The target is ribonuclease HII from Pseudomonadota, an enzyme that cleaves RNA in RNA–DNA hybrids. The site considered here is formed mostly by loops and neighbouring helices, and mixes charged side chains with glycines, prolines and aromatic rings.

Target sequence: MVVAGCDEVGRGPLAGDVVAAAVILGDYIPQGLADSKKLSEKKRERLFPEIQSHAVAFAIGRASVNEIDELNILNASLLAMKRAVEALTVRPDHVLVDGNKLPTWDYSAEAVVGGDGTVPAISAASILAKVTRDQELIALDAQYPEYGFAKHKGYPTSQHMAAIKAHGILPIHRRSFGPIARLLNA

The starting design is a helical minibinder of 66 residues: MSDRERRFEFIQESLLARAREELRRQGGDPDAPRALADELGEILAPRDFTDEEWEAAYALFERLLR

Backbone model:
């Protein structure tokens, strides 16, 4: 029985994609996944290559800022997870998805409340998605250095809001989110 | 504690309570700071808050993302 774990990150930020990952673990389970509910950034970065090298398969799925604005954040996150599972080079027999909602798809699947802290495959997916999205925000920091993306990862911190007021709303900002929409209507 | 500080804390606790309730409905972890930050972002997305409510929310995000 081939089982995939799936999770997404990036629902709360004002900027950037929602990123999801799907992971099929093999016989070797990287140490720390079962206890990974509140991992430090350093521990996630250590586990990232270990998961990639030992997983049977893994894949990343995304929903863009435009898709978030067109659909809404919930449906965009479900779409990102659907894309992650569909991109797996090995078709899973069953998918364990973090949370309480499932994408519309043909897979046998189960939503697992708090699965990112209890199910190793979901924990692995959470780590892959988080590190991937963080790297994308660090790249945005290089492209738009005035905004602090490397630090706040797009969340609506005081630093981020001050930067938006000083330098403007970017194409990668989620226009449907309240803080951005409020500024557009001012 | 000042009245302004008291109002600020009340708004933050109200937002947290809403985020925790929705996380429970969704099967998320209501004690995880990142899950709370993600849910707060979703709560903020359709809302037209007062300036005081926005200020409290931004400070709450700073706290959750420390």
């Amino acid at each position: 029985m081939v089982v995939a774990g799936c999770d997404e990150v990036g629902r709360g930020p004002l900027a950037g994609d929602v990123v999801a990952a799907a992971v099929i673990l093999g016989d070797y389970i990287p140490q720390g996944l079962a206890d990974s509910k509140k991992l430090s950034e350093k521990k996630r970065e250590r586990l990232f290559p270990e998961i990639q090298s030992h997983a049977v398969a893994f894949a990343i799925g995304r929903a863009s800022v435009n898709e978030i604005d067109e659909l809404n954040i919930l449906n965009a996150s479900l779409l990102a997870m659907k894309r992650a599972v569909e991109a797996l080079t090995v078709r899973p027999d069953h998918v364990l998805v973090d949370g309480n909602k499932l994408p519309t798809w043909d897979y046998s699947a189960e939503a697992v409340v708090g699965g990112d802290g209890t199910v190793p495959a979901i924990s692995a997916a959470s780590i892959l998605a988080k590190v991937t999205r963080d790297q994308e925000l660090i790249a945005l920091d290089a492209q738009y250095p005035e905004y602090g993306f490397a630090k706040h990862k797009g969340y609506p911190t005081s630093q981020h809001m001050a930067a938006i007021k000083a330098h403007g709303i970017l194409p990668i900002h989620r226009r449907s989110f309240g803080p951005i929409a409020r500024l557009l209507n001012a | 504690m000042s009245d302004r500080e008291r109002r600020f804390e009340f708004i933050q606790e109200s937002l947290l309570a809403r985020a925790r309730e929705e996380l429970r409905r969704q099967g998320g972890d209501p004690d995880a700071p990142r899950a709370l930050a993600d849910e707060l972002g979703e709560i903020l997305a359709p809302r037209d808050f007062t300036d005081e409510e926005w200020e409290a929310a931004y400070a709450l995000f700073e706290r959750l993302l420390r």

All structures and binding effects described here are predictions, and none has been measured. Each candidate makes one mutation in the parent sequence, meaning the best design up to that point.

As far as predicted binding goes, Ala37 to Leu is detrimental. The mutation enlarges a small side chain in the binder's second helix. Neither the starting design nor this candidate can be placed reliably on the target, so contacts cannot explain the loss. Ala37 stays.

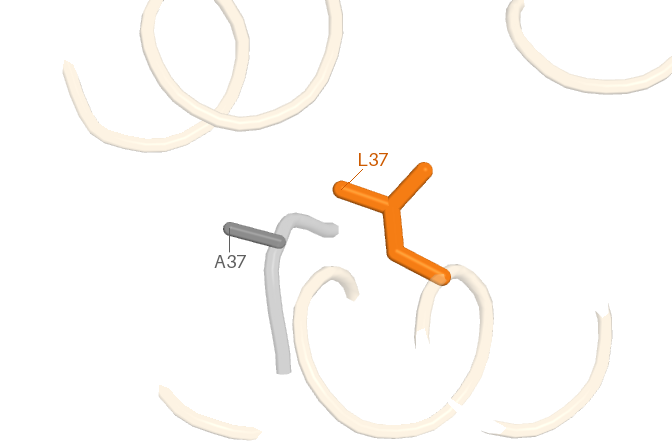
Ala37 to Leu, with the old binder overlaid on the new pose, the old side chain gray and the new one orange; target residues, otherwise blue, are too distant to appear. Each close-up shows one of several predicted models, with close polar atoms joined by dashes; the text follows the consensus of the predictions, so the two can differ.

With Glu62 to Arg, the binder is predicted to hold the target more loosely. This reverses a charge in the third helix, but the docking remains too uncertain to identify a partner for either residue. Glu62 is retained.

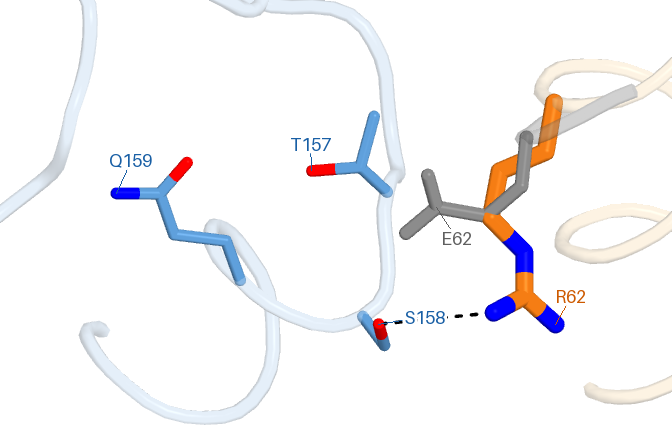
Glu62 to Arg, shown with target Thr157, Ser158 and Gln159.

For Arg34 to Leu, the computed verdict is detrimental. Leucine replaces a positive charge in the second helix with a hydrophobic group. With no dependable pose for either version, the result suggests only that removing the charge this way is no help. Arg34 stays in the parent sequence.

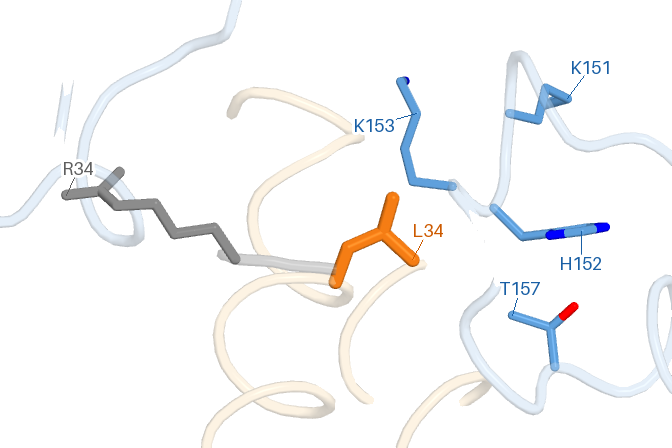
Arg34 to Leu, overlaid on the new pose, with target Lys151, His152, Lys153 and Thr157.

In terms of modelled binding, Gly27 to Leu is harmful. The position lies in the loop after the first helix, where glycine may allow a turn that leucine makes less easily. No trustworthy interface is available to check that idea, and the glycine is kept.

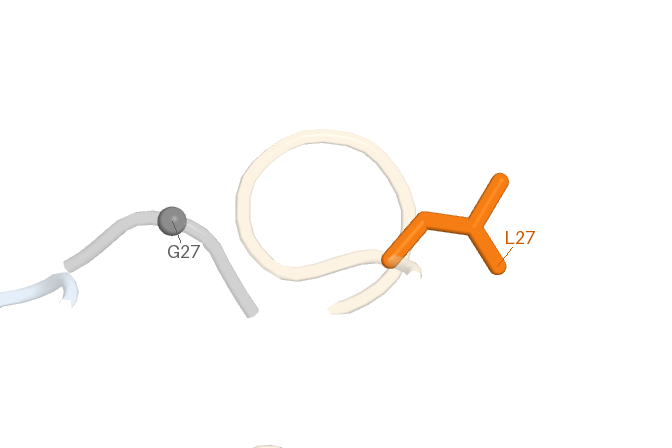
Gly27 to Leu, overlaid on the new pose, with no target residue near enough to draw.

Changing Arg25 to Tyr is expected to loosen binding. An aromatic ring replaces a flexible, charged side chain late in the first helix. The binder still finds no well-defined placement, leaving the cause unknown, and the mutation is dropped.

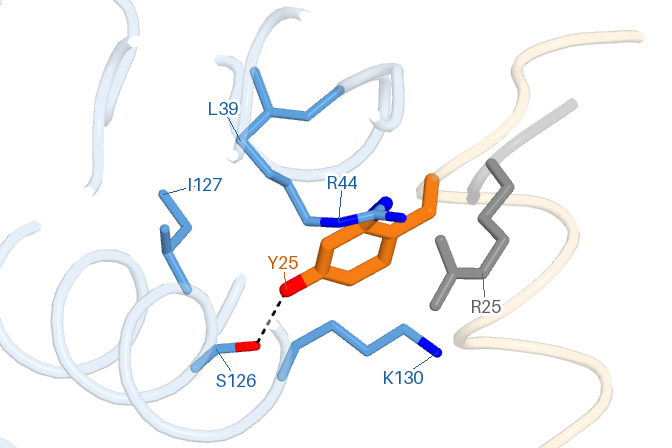
Arg25 to Tyr, overlaid on the new pose, with target Leu39, Arg44, Ser126, Ile127 and Lys130.

The predicted verdict on Arg25 to Asn is unfavorable. Again the pose is uncertain. Since both a large aromatic and a small polar replacement do worse, arginine's charge or its preference for helices may matter here. Arg25 remains.

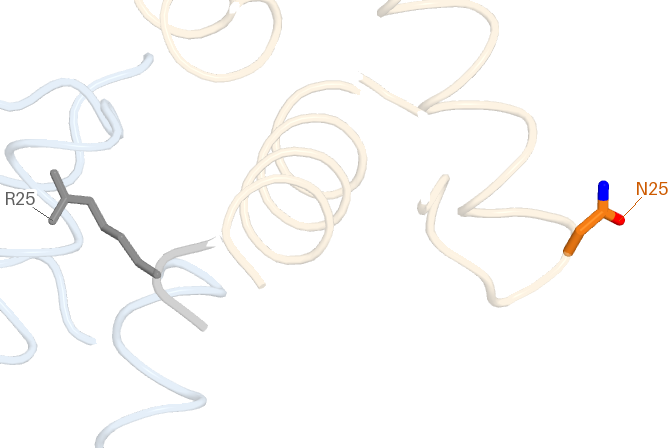
Arg25 to Asn, overlaid on the new pose, with no target residue in drawing range.

As far as predicted binding goes, Gly28 to Lys is beneficial. Where the parent sequence has no reliable pose, this candidate docks with its new loop lysine forming a salt bridge to Asp98, on a strand of the target. A long, positive side chain plausibly supplies an anchor that glycine cannot. This candidate becomes the parent sequence.

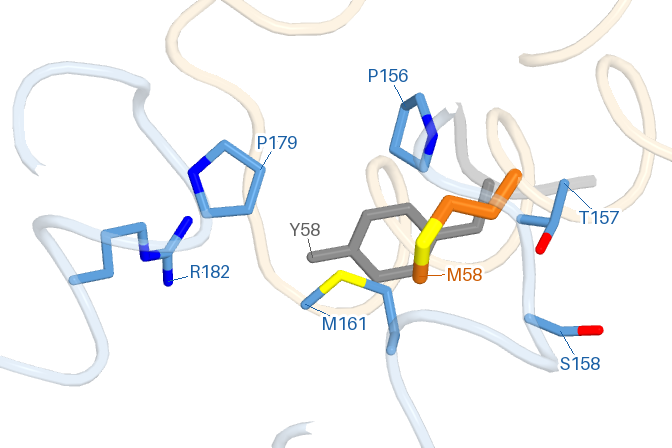
Tyr58 to Met, shown with target Pro156, Thr157, Ser158, Met161, Pro179 and Arg182.



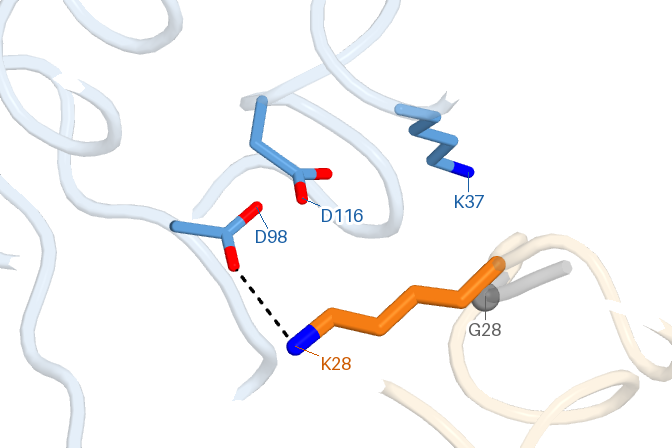
Gly28 to Lys, overlaid on the new pose, with target Lys37, Asp98 and Asp116.

Immediately before that lysine candidate, and so against the starting design, Tyr58 to Met is predicted to be detrimental and is dropped. It removes an aromatic ring from the third helix, though neither version docks reliably enough to explain the loss.

With Glu42 to Val, made in the Lys28 parent sequence, the binder is predicted to hold the target far more tightly. In the second helix, Glu42 lies against target Arg11 and forms a salt bridge with it; valine keeps the packing and gives up the bridge. The contacts alone do not explain so large a gain, though a compact nonpolar group may suit the arginine's hydrocarbon stem and cost less to bury. Val42 is carried forward.

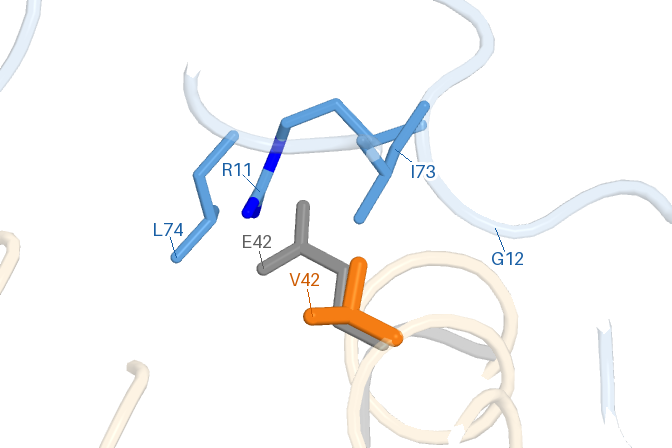
Glu42 to Val, shown with target Arg11, Gly12, Ile73 and Leu74.

For Phe61 to Tyr, the computed verdict is strongly detrimental. Either ring, projecting from the third helix, rests against target Tyr155, Pro156 and Thr157, and binder Glu62 even gains contact with Thr157. No lost contact accounts for the drop. One possibility is that the added hydroxyl is crowded or buried without a partner. Phe61 stays.

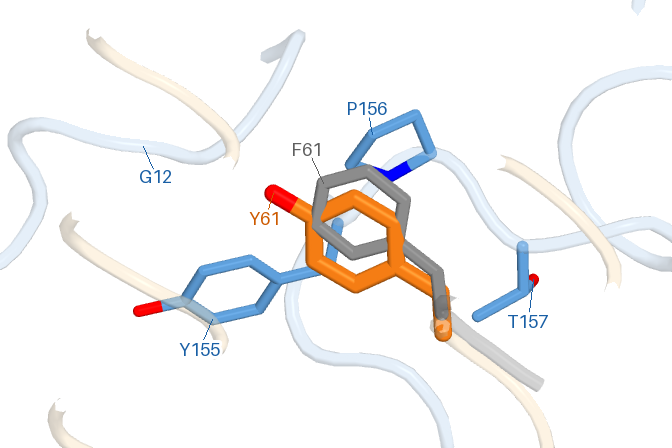
Phe61 to Tyr, shown with target Gly12, Tyr155, Pro156 and Thr157.

In terms of modelled binding, Leu44 to Pro is very harmful. Leucine only grazes target Gly178 and Pro179, and proline makes no lasting contact. Next door, binder Ala45 loses its packing against target Phe177 and its backbone hydrogen bond to Gly178, while backbone bonds around binder residues 25 to 27 rearrange. Proline probably distorts the end of the second helix. Leu44 is kept.

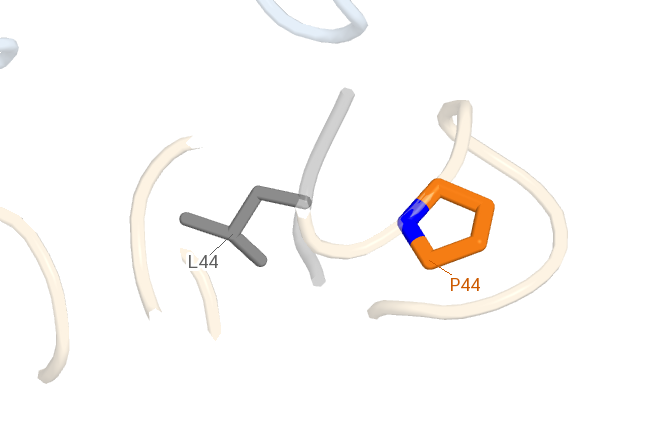
Leu44 to Pro, with no target residue close enough to show.

Changing Arg34 to Asp is expected to tighten binding. Arginine sits near the like charge of target Lys130, whereas aspartate lies against target Lys38 and forms a salt bridge with it. Leucine did not help here, albeit in an earlier parent sequence, so the gain probably reflects added attraction as well as relief from repulsion. Asp34 joins Lys28 and Val42.

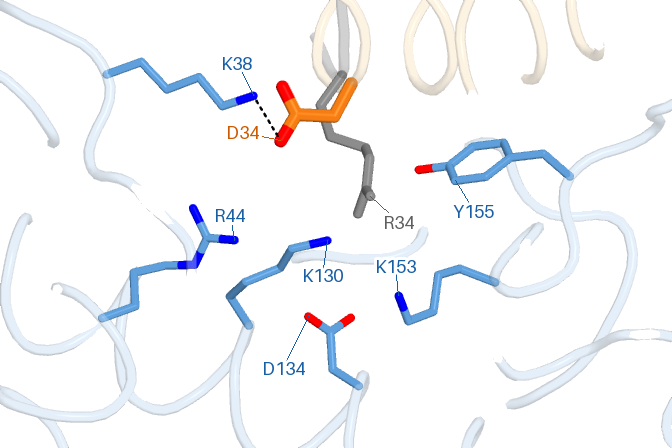
Arg34 to Asp, shown with target Lys38, Arg44, Lys130, Asp134, Lys153 and Tyr155.

The predicted verdict on Leu44 to Ser is strongly unfavorable. Leucine's glancing contacts with target Pro156, Gly178 and Pro179 shrink to a brush with Gly178, and binder Glu62 loses its hydrogen bond to the backbone of target Gln159. New salt bridges from binder Asp34 to target Arg44 and Lys130 do not compensate. Together with the proline result, this suggests that leucine's hydrophobic bulk supports the binder's own shape. Leu44 remains.

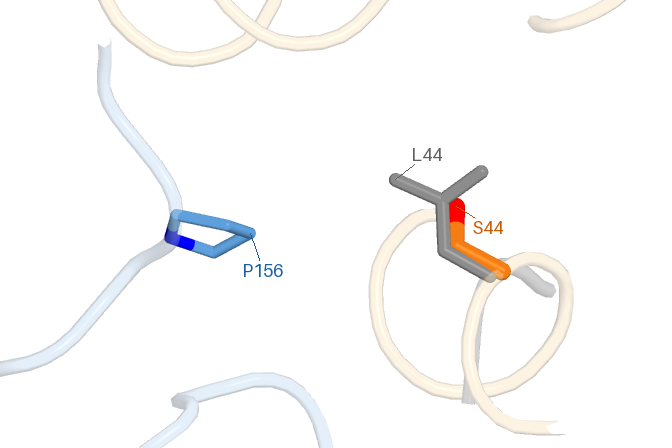
Leu44 to Ser, shown with target Pro156.

As far as predicted binding goes, Gln26 to Phe is detrimental. At the end of the first helix, glutamine makes a backbone hydrogen bond with target Gly114. Phenylalanine instead leans on target Leu74 and pairs its backbone with Asn100, while binder Gly27 takes over the Gly114 bond and binder Lys28 gains a salt bridge to target Asp7. The added contacts do not explain the loss, though the shifted loop may fit less comfortably. Gln26 is retained.

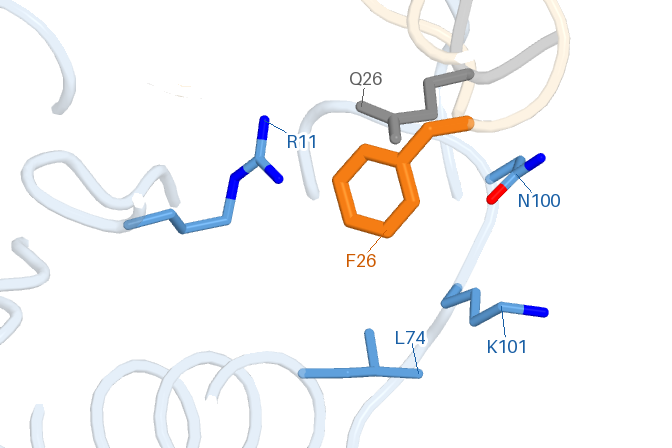
Gln26 to Phe, overlaid on the new pose, with target Arg11, Leu74, Asn100 and Lys101.

With Ala45 to Phe, the binder is predicted to hold the target more loosely. Both residues, in the second helix, touch target Phe177 and bond to the backbone of Gly178, and the ring also reaches Ser176. The bond to target Gly114 again passes from binder Gln26 to Gly27, and new salt bridges appear, hinting that the extra bulk nudges the binder from its preferred seat. Ala45 stays.

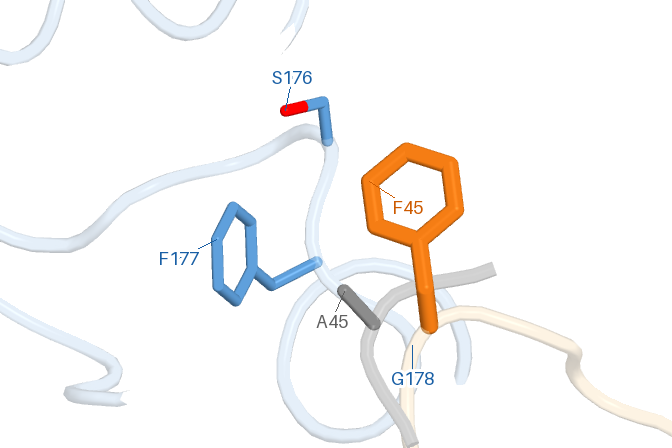
Ala45 to Phe, shown with target Ser176, Phe177 and Gly178.

The best design combines Gly28 to Lys, Arg34 to Asp and Glu42 to Val. It ranks far above the start and has a confidently predicted interface.

Final sequence: MSDRERRFEFIQESLLARAREELRRQGKDPDAPDALADELGVILAPRDFTDEEWEAAYALFERLLR

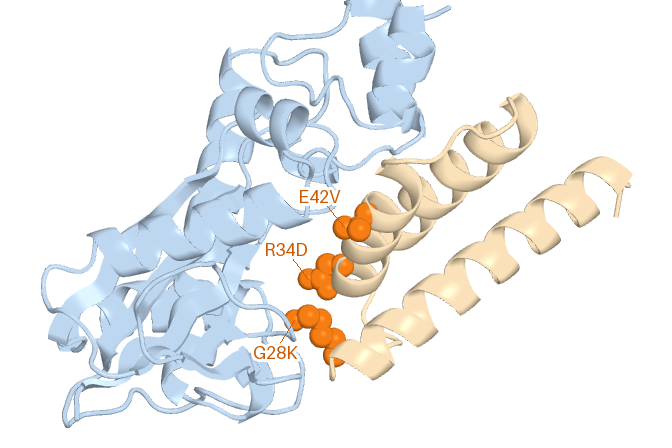
The final complex, with the target pale blue, the binder pale orange and the side chains that differ from the start as orange spheres.

The predictions favor a binder that matches local charge, with a positive residue at position 28 for target Asp98 and a negative one at 34 for target Lys38. Against target Arg11 they favor a compact nonpolar residue at 42, while binder Asp38 and Glu39 supply the salt bridges. Position 45 appears best kept small, with its backbone bonded to target Gly178.

The third helix provides much of the modelled packing. Binder Phe61 and Leu65 meet target Tyr155, and binder Trp54 and Tyr58 cover the region around target Pro179. Alongside them, binder Asp51 pairs with target Arg182, and binder Glu62 bonds to the target backbone at Ser158 and Gln159. The roles of positions 38, 39, 51, 54 and 65 rest on modelled contacts alone.

The predictions argue most strongly against adding a hydroxyl to Phe61 or replacing Leu44 with proline or serine, and also disfavor bulky hydrophobic residues at 26, 27, 37 and 45. They appear to reward a well-supported binder with complementary charges more than one that merely adds contacts.